Designing a minibinder against a DUF1464 domain-containing protein

The target is a DUF1464 domain-containing protein from Candidatus Altarchaeales.

Target sequence: MLTIGIDAGTSKWAISVLEEYKEKGKTKTKFKFETTIPTKEVKSNVNALINLIENFNADCITLPSGYGLPLKHISELNDDDLFKISFKNKDEKESIGIRKFLSEAKKRKFNGYIIPSVKHLPTVENFKKVNVVDLGTSDKLCSAVYALSLSKNFKAEKIILAEIGYGFNAFLKICDGKICDGIGGTIASSGFLAHGRTDSEINWNADKFSGGVLSILKSRSILKSHSISNSFEIHGQSERNSEVMIKQKGATEEFFENYKNIENGNLAYNYFIDGIIKDISALSDSKISKIYLCGKISGFVESEIKEGLERKFERIFVTKNIEKNVKGTNWSSASRGGAILANGINKGKFKNLTDWMEIKDAKGDIFDYVFV

Starting binder sequence: SVEEVEKKYRKLMKNPDATASDYFEMMEEINEEIALTDDEKDIELLEKMDKKVLARYFRAQRR

Predicted starting complex, target first:
């Protein structure tokens, strides 16, 4: 059995191919093929990615699903569904390329599924869904599947999973092996390249608001400007944000290595760390002592996060980066989690895990409980 | 072995007649060797080769 997970990111896509096989009468799994592709290359040549995936003749594929749907085969996908996945109409330009990819996957008749987000899960109480569309996007759900797949007793796991990538931060709470709460990227503490939680008065009064923590390093506040024309010129580059994000990957690593020597670097770094500590703290309770980290930025900040939590709560946390000390770098927790989820959907070794997480029981849509 | 995979890679990258299928097969061989190899430096080398082959695969699919 071959299954595929696909993580469609802002800077790159990750593909993981999971093989389930028998060895000496035992069912085993391995990642047969893993690769990452720059998002720009996917957008300019989606058919090359489609052909790459077809070469495996996979038994089941979990497709990039954005804000997610209850489990749905690609053959049943319509334009209303595509809007719910992306928050973009058919005619709107997309930054990641998910809509174009899904259109081609449907034409090629992939045995593939759109998967839910955290908001769609019955394991999350309904009052936590009020006035949010993002409690953790479908890729964060996949990261949780991967995290739990590492446990010998996933039904007992009590974890906060923090995904700290180049773009958004996101935080999921796991109660006895089920996702029970989340803080999605659009309302979580700001990531480095992607804007998150911001004062509602600023959001209401600002036309152009770009970047995450990186904006502290580059921009002057429009509200502090003495010249509107100067501020307008700085903010007039909003159409280039996706290009800036792609080009800033090297600058991201340089910031985290050298922030003390950068103008506003300490301010930006402390703001970033403080926000992560606050979000983990908001999900934490007396039963949580495991903090799992994933995402490409997590390695730069894991010690600071651990120390900050231990200082705040006056107790020791077991902090584990689930991507560290693992073979290879051409994958993400979401791409591996997607392949594992596809295995579970296809009644493989991971069926018991994905059934326990109640992923097949997902219902509703991202507009449920929105009372604005 | 890692040495045998690297030899095949170098020969392929110099072949002006290489096809998308040739590049896909090379990526499969590289990924199989990554699964068999525990040395971190060898894995880094294999991943670098894989990325270069992937770029050639994408170019071969254009037009």
């Amino acid at each position: 059995m071959l299954t595929i997970g696909i993580d469609a990111g802002t800077s790159k896509w990750a593909i993981s191919v999971l093989e389930e096989y028998k060895e000496k009468g035992k069912t085993k799994t391995k990642f047969k093929f893993e690769t990452t592709i720059p998002t720009k290359e996917v957008k300019s040549n989606v058919n090359a990615l489609i052909n790459l995936i077809e070469n495996f003749n996979a038994d089941c594929i979990t497709l990039p699903s954005g804000y997610g749907l209850p489990l749905k085969h690609i053959s049943e996908l319509n334009d209303d569904d595509l809007f719910k996945i992306s928050f973009k109409n058919k005619d709107e330009k997309e930054s990641i390329g998910i809509r174009k990819f899904l259109s081609e996957a449907k034409k090629r008749k992939f045995n593939g599924y759109i998967i839910p987000s955290v908001k769609h899960l019955p394991t999350v109480e309904n009052f936590k869904k009020v006035n949010v569309v993002d409690l953790g996007t479908s890729d964060k759900l996949c990261s949780a599947v991967y995290a739990l797949s590492l446990s010998k007793n996933f039904k007992a796991e009590k974890i906060i999973l923090a995904e700290i990538g180049y773009g958004f931060n996101a935080f999921l709470k796991i109660c006895d092996g089920k996702i029970c709460d989340g803080i999605g990227g659009t309302i979580a503490s700001s990531g480095f390249l992607a804007h998150g939680r911001t004062d509602s008065e600023i959001n209401w009064n600002a036309d152009k608001f770009s970047g995450g923590v990186l904006s502290i390093l580059k921009s002057r506040s429009i509200l502090k400007s003495h010249s509107i024309s100067n501020s307008f010129e700085i903010h007039g580059q909003s159409e280039r944000n996706s290009e800036v994000m792609i080009k800033q990957k090297g600058a991201t690593e340089e910031f985290f290595e050298n922030y003390k020597n950068i103008e506003n670097g300490n301010l930006a770094y402390n703001y970033f760390i403080d926000g992560i500590i606050k979000d983990i703290s908001a999900l934490s309770d007396s039963k949580i002592s495991k903090i799992y980290l994933c995402g490409k930025i997590s390695g730069f900040v894991e010690s600071e996060i651990k120390e900050g939590l231990e200082r705040k709560f006056e107790r020791i946390f077991v902090t584990k980066n689930i991507e560290k000390n693992v073979k290879g770098t051409n994958w993400s927790s979401a791409s591996r989690g997607g392949a594992i989820l596809a295995n579970g959907i296809n009644k493989g070794k991971f069926k018991n895990l994905t059934d326990w997480m109640e992923i097949k029981d997902a219902k509703g849509d991202i507009f449920d409980y929105v009372f604005v | 072995s890692v040495e045998e995979v690297e030899k095949k890679y170098r020969k392929l990258m110099k072949n002006p007649d290489a096809t998308a299928s040739d590049y896909f097969e090379m990526m499969e061989e590289i990924n199989e060797e990554i699964a068999l190899t525990d040395d971190e430096k060898d894995i880094e080398l294999l991943e670098k080769m894989d990325k270069k082959v992937l770029a050639r695969y994408f170019r071969a699919q254009r037009r």

Every structure and outcome described here was computed rather than measured.

1. The first step made two binder replacements in helix 3, Glu47→Asp and Asp50→Leu. Glu47 had lain against target Gly328 and Thr329, hydrogen-bonding to the latter, while Asp50 only grazed target Glu34, Thr35 and Asn330. The pair ranked better and became the template. Asp47 kept the bonds to Thr329 and added one to Asn330, which Leu50 also touched. The shorter acid may have suited this loop, and leucine removed a negative charge near Glu34.

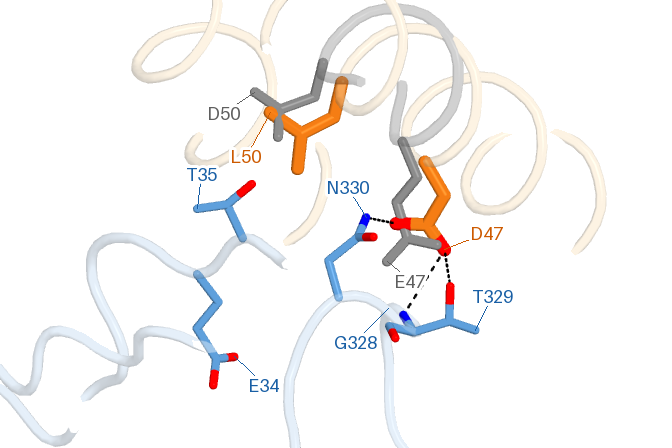
Glu47→Asp and Asp50→Leu, with old side chains gray, new ones orange, and target Glu34, Thr35, Gly328, Thr329 and Asn330 blue. The close-ups each come from a single predicted structure, whose polar contacts are dashed; the text follows the consensus of the predictions, so the two can differ.

2. Ala35→Asp was combined with Asp47→Leu. Ala35, in helix 2, had made a backbone hydrogen bond to target Lys327, and Asp47 had bonded to target Thr329 and Asn330. The variant ranked far worse. It could not be placed reliably, perhaps because a leucine side chain cannot hydrogen-bond.

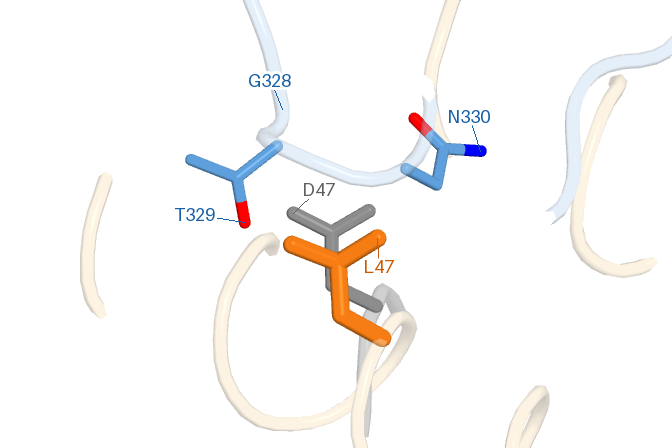
Asp47→Leu beside target Gly328, Thr329 and Asn330.

3. Next came Ala35→Leu and Arg59→Glu. Ala35 had met target Lys327 through its backbone, and Arg59 had no lasting target contact. These replacements were predicted to stabilize the complex and entered the template. Leu35 kept the backbone bond, Glu59 remained uninvolved, and binder Phe58 gained contact with target Asn45. The contacts offered little explanation for the gain.

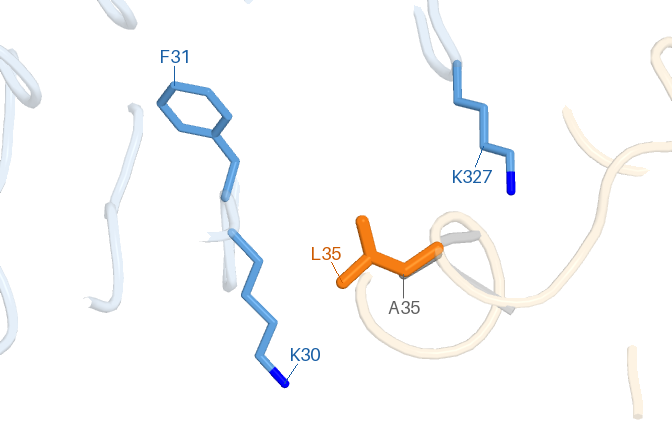
Ala35→Leu near target Lys30, Phe31 and Lys327.

4. Asp38→Trp accompanied Asp47→Tyr. Asp38, in the loop between helices 2 and 3, had formed a salt bridge with target Lys327, while Asp47 held target Thr329 and Asn330. Predicted binding was far worse, with no dependable pose. Two bulky rings probably could not stand in for small acids along this polar loop.

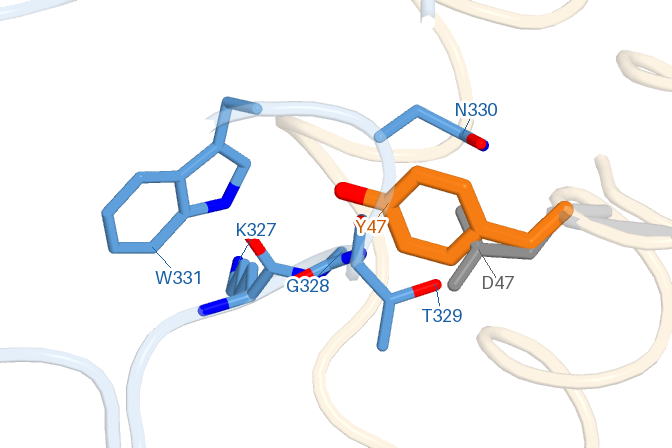
Asp47→Tyr laid onto the template's pose, with target Lys327, Thr329, Asn330 and Trp331.

5. This step introduced Ile34→Glu and Leu50→Lys. Ile34 had rested against target Lys327, and Leu50 against target Asn330. The changes were predicted to destabilize the complex greatly, and its arrangement became uncertain. Both put a charge in place of hydrocarbon, which may have cost nonpolar contact.

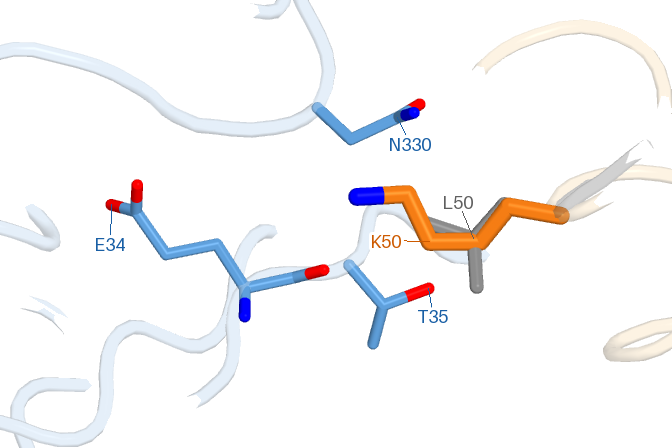
Leu50→Lys laid onto the template's pose, near target Glu34, Thr35 and Asn330.

6. Asp38→Glu was paired with Tyr57→Phe. Asp38 had bridged to target Lys327. Tyr57, in helix 3, had leaned on target Leu52 and hydrogen-bonded to its backbone and to target Asn55. The ranking was essentially unchanged, so the template stayed. Glu38 preserved the salt bridge, while Phe57 kept the Leu52 contact without either hydrogen bond. Binder Phe24 also lost touch with target Phe33. The ring at 57 apparently mattered more than its hydroxyl.

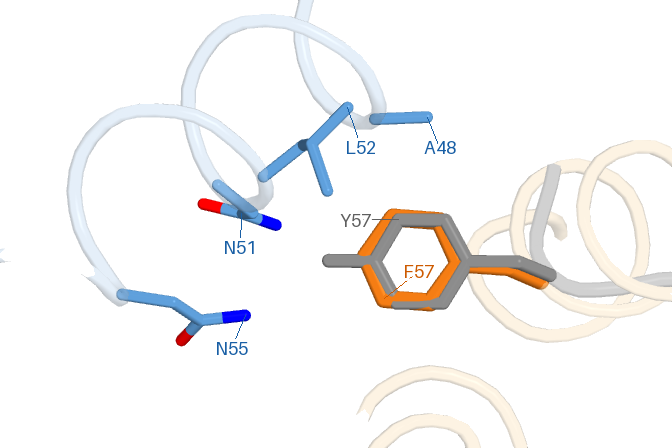
Tyr57→Phe beside target Ala48, Asn51, Leu52 and Asn55.

7. Asp47→Glu and Tyr57→Ser followed. Asp47 had bonded to target Thr329 and Asn330, and Tyr57 to target Leu52 and Asn55. This design ranked far worse and found no trustworthy position on the target. Since the starting design had accommodated Glu47, losing the ring at 57 was the likelier cause.

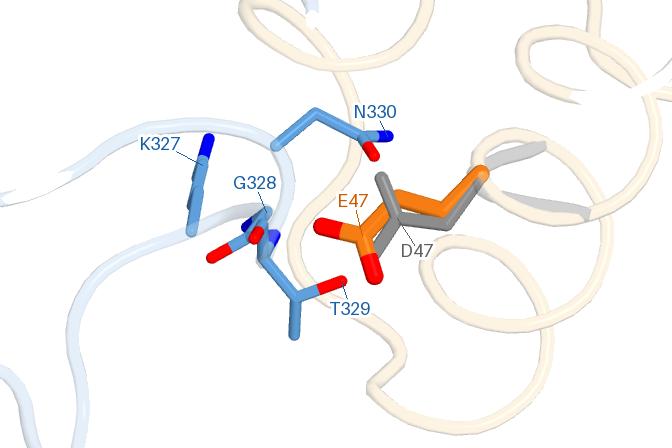
Asp47→Glu laid onto the template's pose, with target Lys327, Gly328, Thr329 and Asn330.

8. Asn31→Gln, Asp38→Glu, Leu50→His and Gln61→Phe were made together. Asn31 had touched target Phe33 and bonded to the backbone of target Glu34, while Asp38 and Leu50 met target Lys327 and Asn330, respectively. Gln61 had contacted target Ala48 and bonded to target Asn51. The variant was predicted to bind far worse. Its pose was unresolved, but Glu38 had been tolerated in step 6, so suspicion fell on the other replacements.

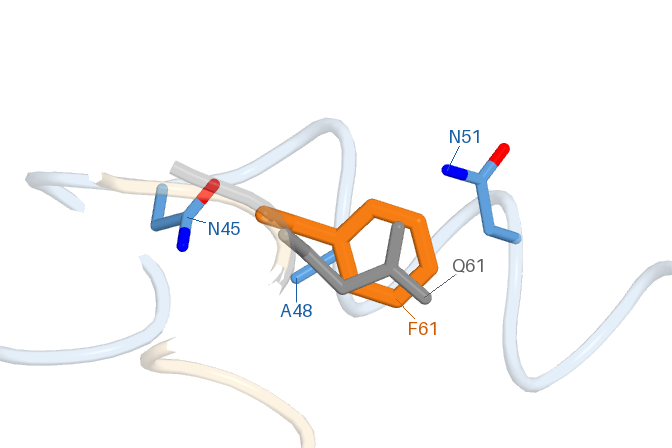
Gln61→Phe laid onto the template's pose, near target Asn45, Ala48 and Asn51.

9. Phe24→Arg came with Gln61→Glu. Phe24, in helix 2, had nestled against target Phe33, Leu52, Asn55 and Phe56, and Gln61 had met target Ala48 and Asn51. A large destabilization was predicted. Glu61 kept its contacts, but Arg24 lost both phenylalanines, and binder Arg62 lost its salt bridge to target Glu41. A charged side chain probably suited the largely hydrophobic patch around position 24 poorly.

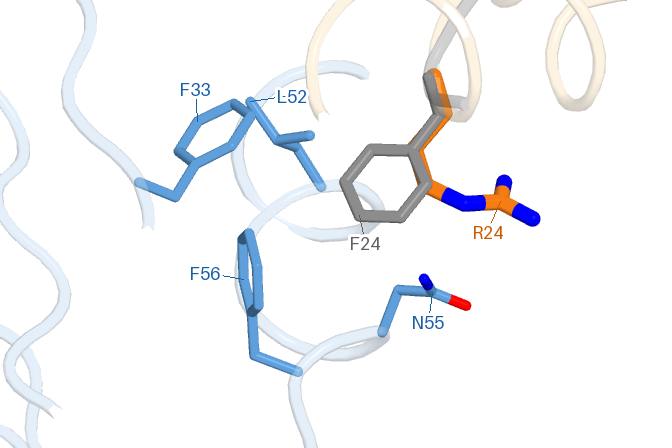
Phe24→Arg with target Phe33, Leu52, Asn55 and Phe56.

10. The replacements here were Phe24→Tyr and Leu35→Phe. Phe24 had covered the patch around target Phe33 and Leu52, and Leu35 had made a backbone bond to target Lys327. The result ranked far worse. Tyr24 no longer reached Phe33, while Phe35 kept its bond and added contact with target Lys30. The Phe33 contact had also vanished harmlessly in step 6, so its loss did not explain the drop. The added hydroxyl or the bulk at 35 may have fitted badly.

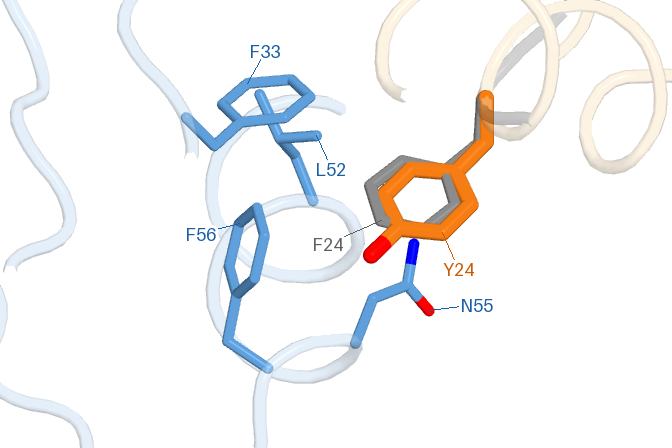
Phe24→Tyr with target Phe33, Leu52, Asn55 and Phe56.

11. Phe24→Thr was tested with Arg62→His. Phe24 had occupied the hydrophobic patch, while Arg62, at the end of helix 3, had bridged to target Glu41, bonded to target Ser44 and touched target Asn45. The pair was predicted to bind far worse. Thr24 merely brushed target Leu52 and Asn55, and His62 retained only Asn45. Threonine was probably too small, and histidine lacked arginine's reach and dependable charge.

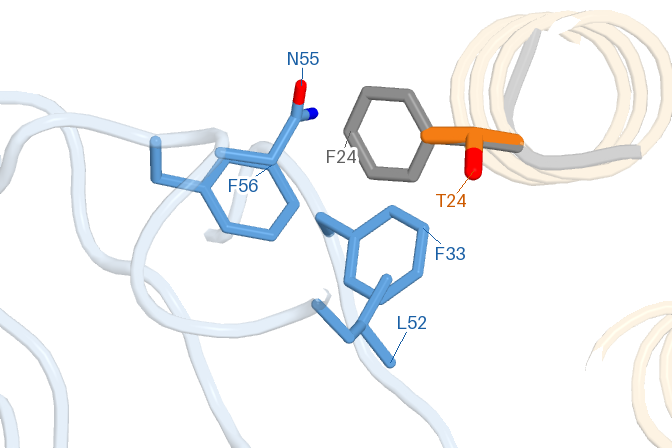
Phe24→Thr with target Phe33, Leu52, Asn55 and Phe56.

12. Ile34→Glu was combined with Gln61→Tyr. Ile34 had lain against target Lys327, and Gln61 had contacted target Ala48 and Asn51. The ranking fell sharply, and no clear binding mode emerged. Glu34 and a ring at 61 had each appeared in an earlier poorly ranked variant, so either could have been responsible.

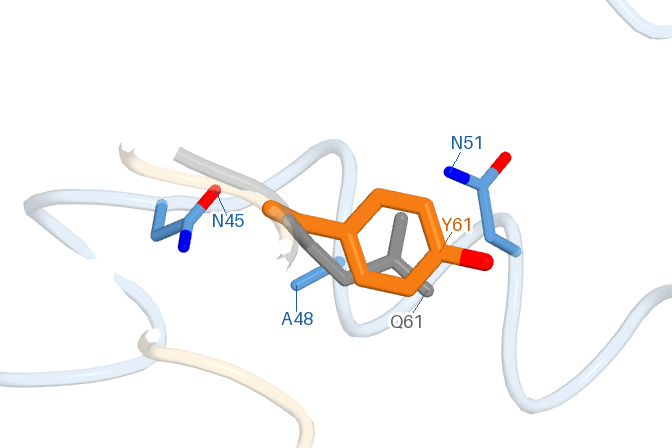
Gln61→Tyr laid onto the template's pose, near target Asn45, Ala48 and Asn51.

13. This step made Leu36→Glu, Asp38→Ile, Tyr57→His and Arg62→Gln. Leu36 had scarcely reached target Lys327, Asp38 and Arg62 had bridged to target Lys327 and Glu41, and Tyr57 had bonded to target Leu52 and Asn55. The set was predicted to destabilize the complex severely. Glu36 and Ile38 made no steady contacts, His57 only touched Leu52, and Gln62 only target Asn45. Losing both salt bridges was a plausible cause.

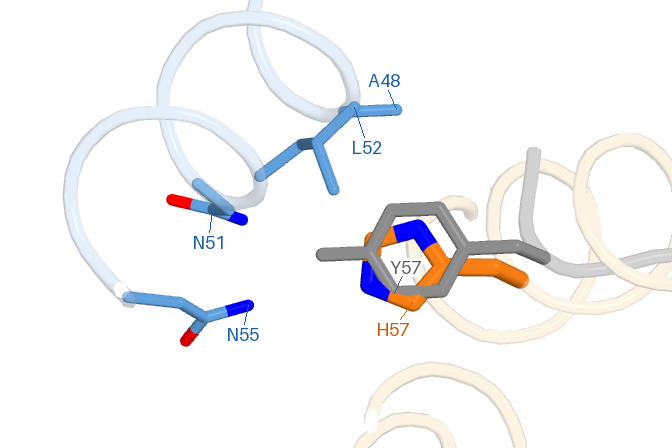
Tyr57→His beside target Ala48, Asn51, Leu52 and Asn55.

14. Glu28→Phe accompanied Phe58→Ile. Glu28, in helix 2, had touched target Phe33, while Phe58, in helix 3, sat among target Ile37, Glu41, Asn45, Ala48 and Leu49. The variant ranked far worse and could not be positioned with any certainty. The smaller, branched isoleucine probably failed to fill the ring's space, although Phe28 may have contributed.

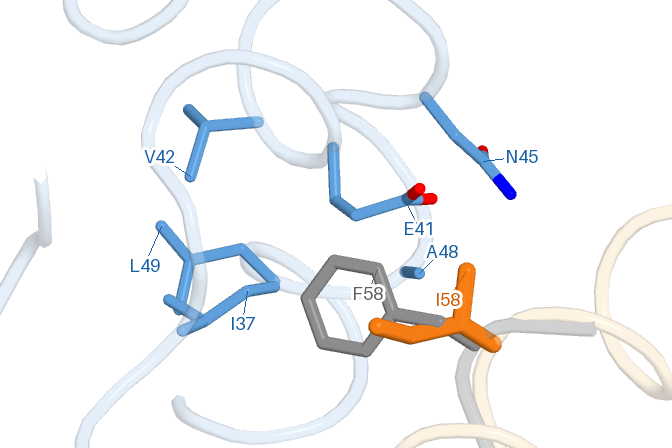
Phe58→Ile among target Ile37, Glu41, Asn45, Ala48 and Leu49.

15. Asp38→Glu, Ile43→Leu, Lys51→Glu and Leu54→Thr were introduced together. Asp38 and Ile43 had both met target Lys327. In helix 3, Lys51 had sat near the like charge of target Lys12, and Leu54 had touched target Ile37. The design was predicted to bind better and became the template. Glu38 and Leu43 maintained their contacts, Glu51 formed a salt bridge with Lys12, and Thr54 hydrogen-bonded to target Thr35. Turning repulsion into attraction likely helped, though no replacement was tested alone.

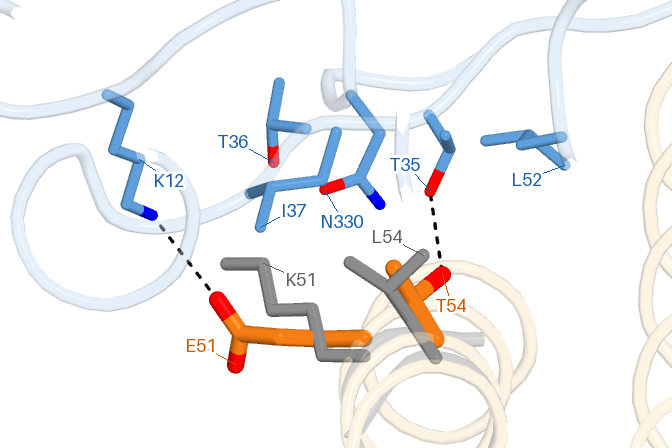
Leu54→Thr and Lys51→Glu with target Lys12, Thr35, Thr36 and Ile37.

The best design was that of step 15, which also carried the replacements from steps 1 and 3. It ranked far better than the start, and its interface was predicted with confidence.

Final binder sequence: SVEEVEKKYRKLMKNPDATASDYFEMMEEINEEILLTEDEKDLELLDKMLEKVTARYFEAQRR

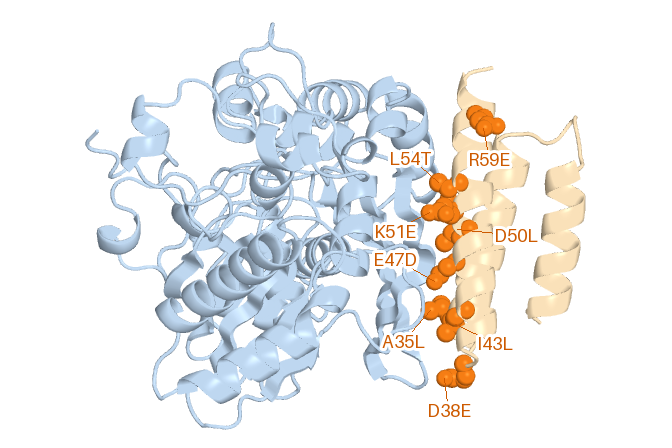
The final complex, with the target pale blue, the binder pale orange, and side chains that differ from the start as orange spheres.

Because replacements always came in groups, the preferences at single positions are inferences. On the target's hydrophobic surface, the predictions favored binder Phe24 against Phe33, Leu52 and Phe56, and binder Phe58 against Ile37, Ala48 and Leu49, with tyrosine or phenylalanine at 57 beside Leu52. Along the target loop from Lys327 to Asn330, they favored an acid at binder position 38, aspartate at 47, and aliphatic side chains at 34, 35, 43 and 50. The remaining polar pairings were binder Asn31 with the backbone of target Glu34, Glu51 with target Lys12, Thr54 with target Thr35, Gln61 with target Asn51, and Arg62 with target Glu41.

The predictions argued against replacing the binder's Phe24 or Phe58, removing the ring at 57, putting hydrophobic groups at 38 or 47, placing glutamate at 34 or a ring at 61, and giving up Arg62. They also suggested keeping positive charge away from target Lys12.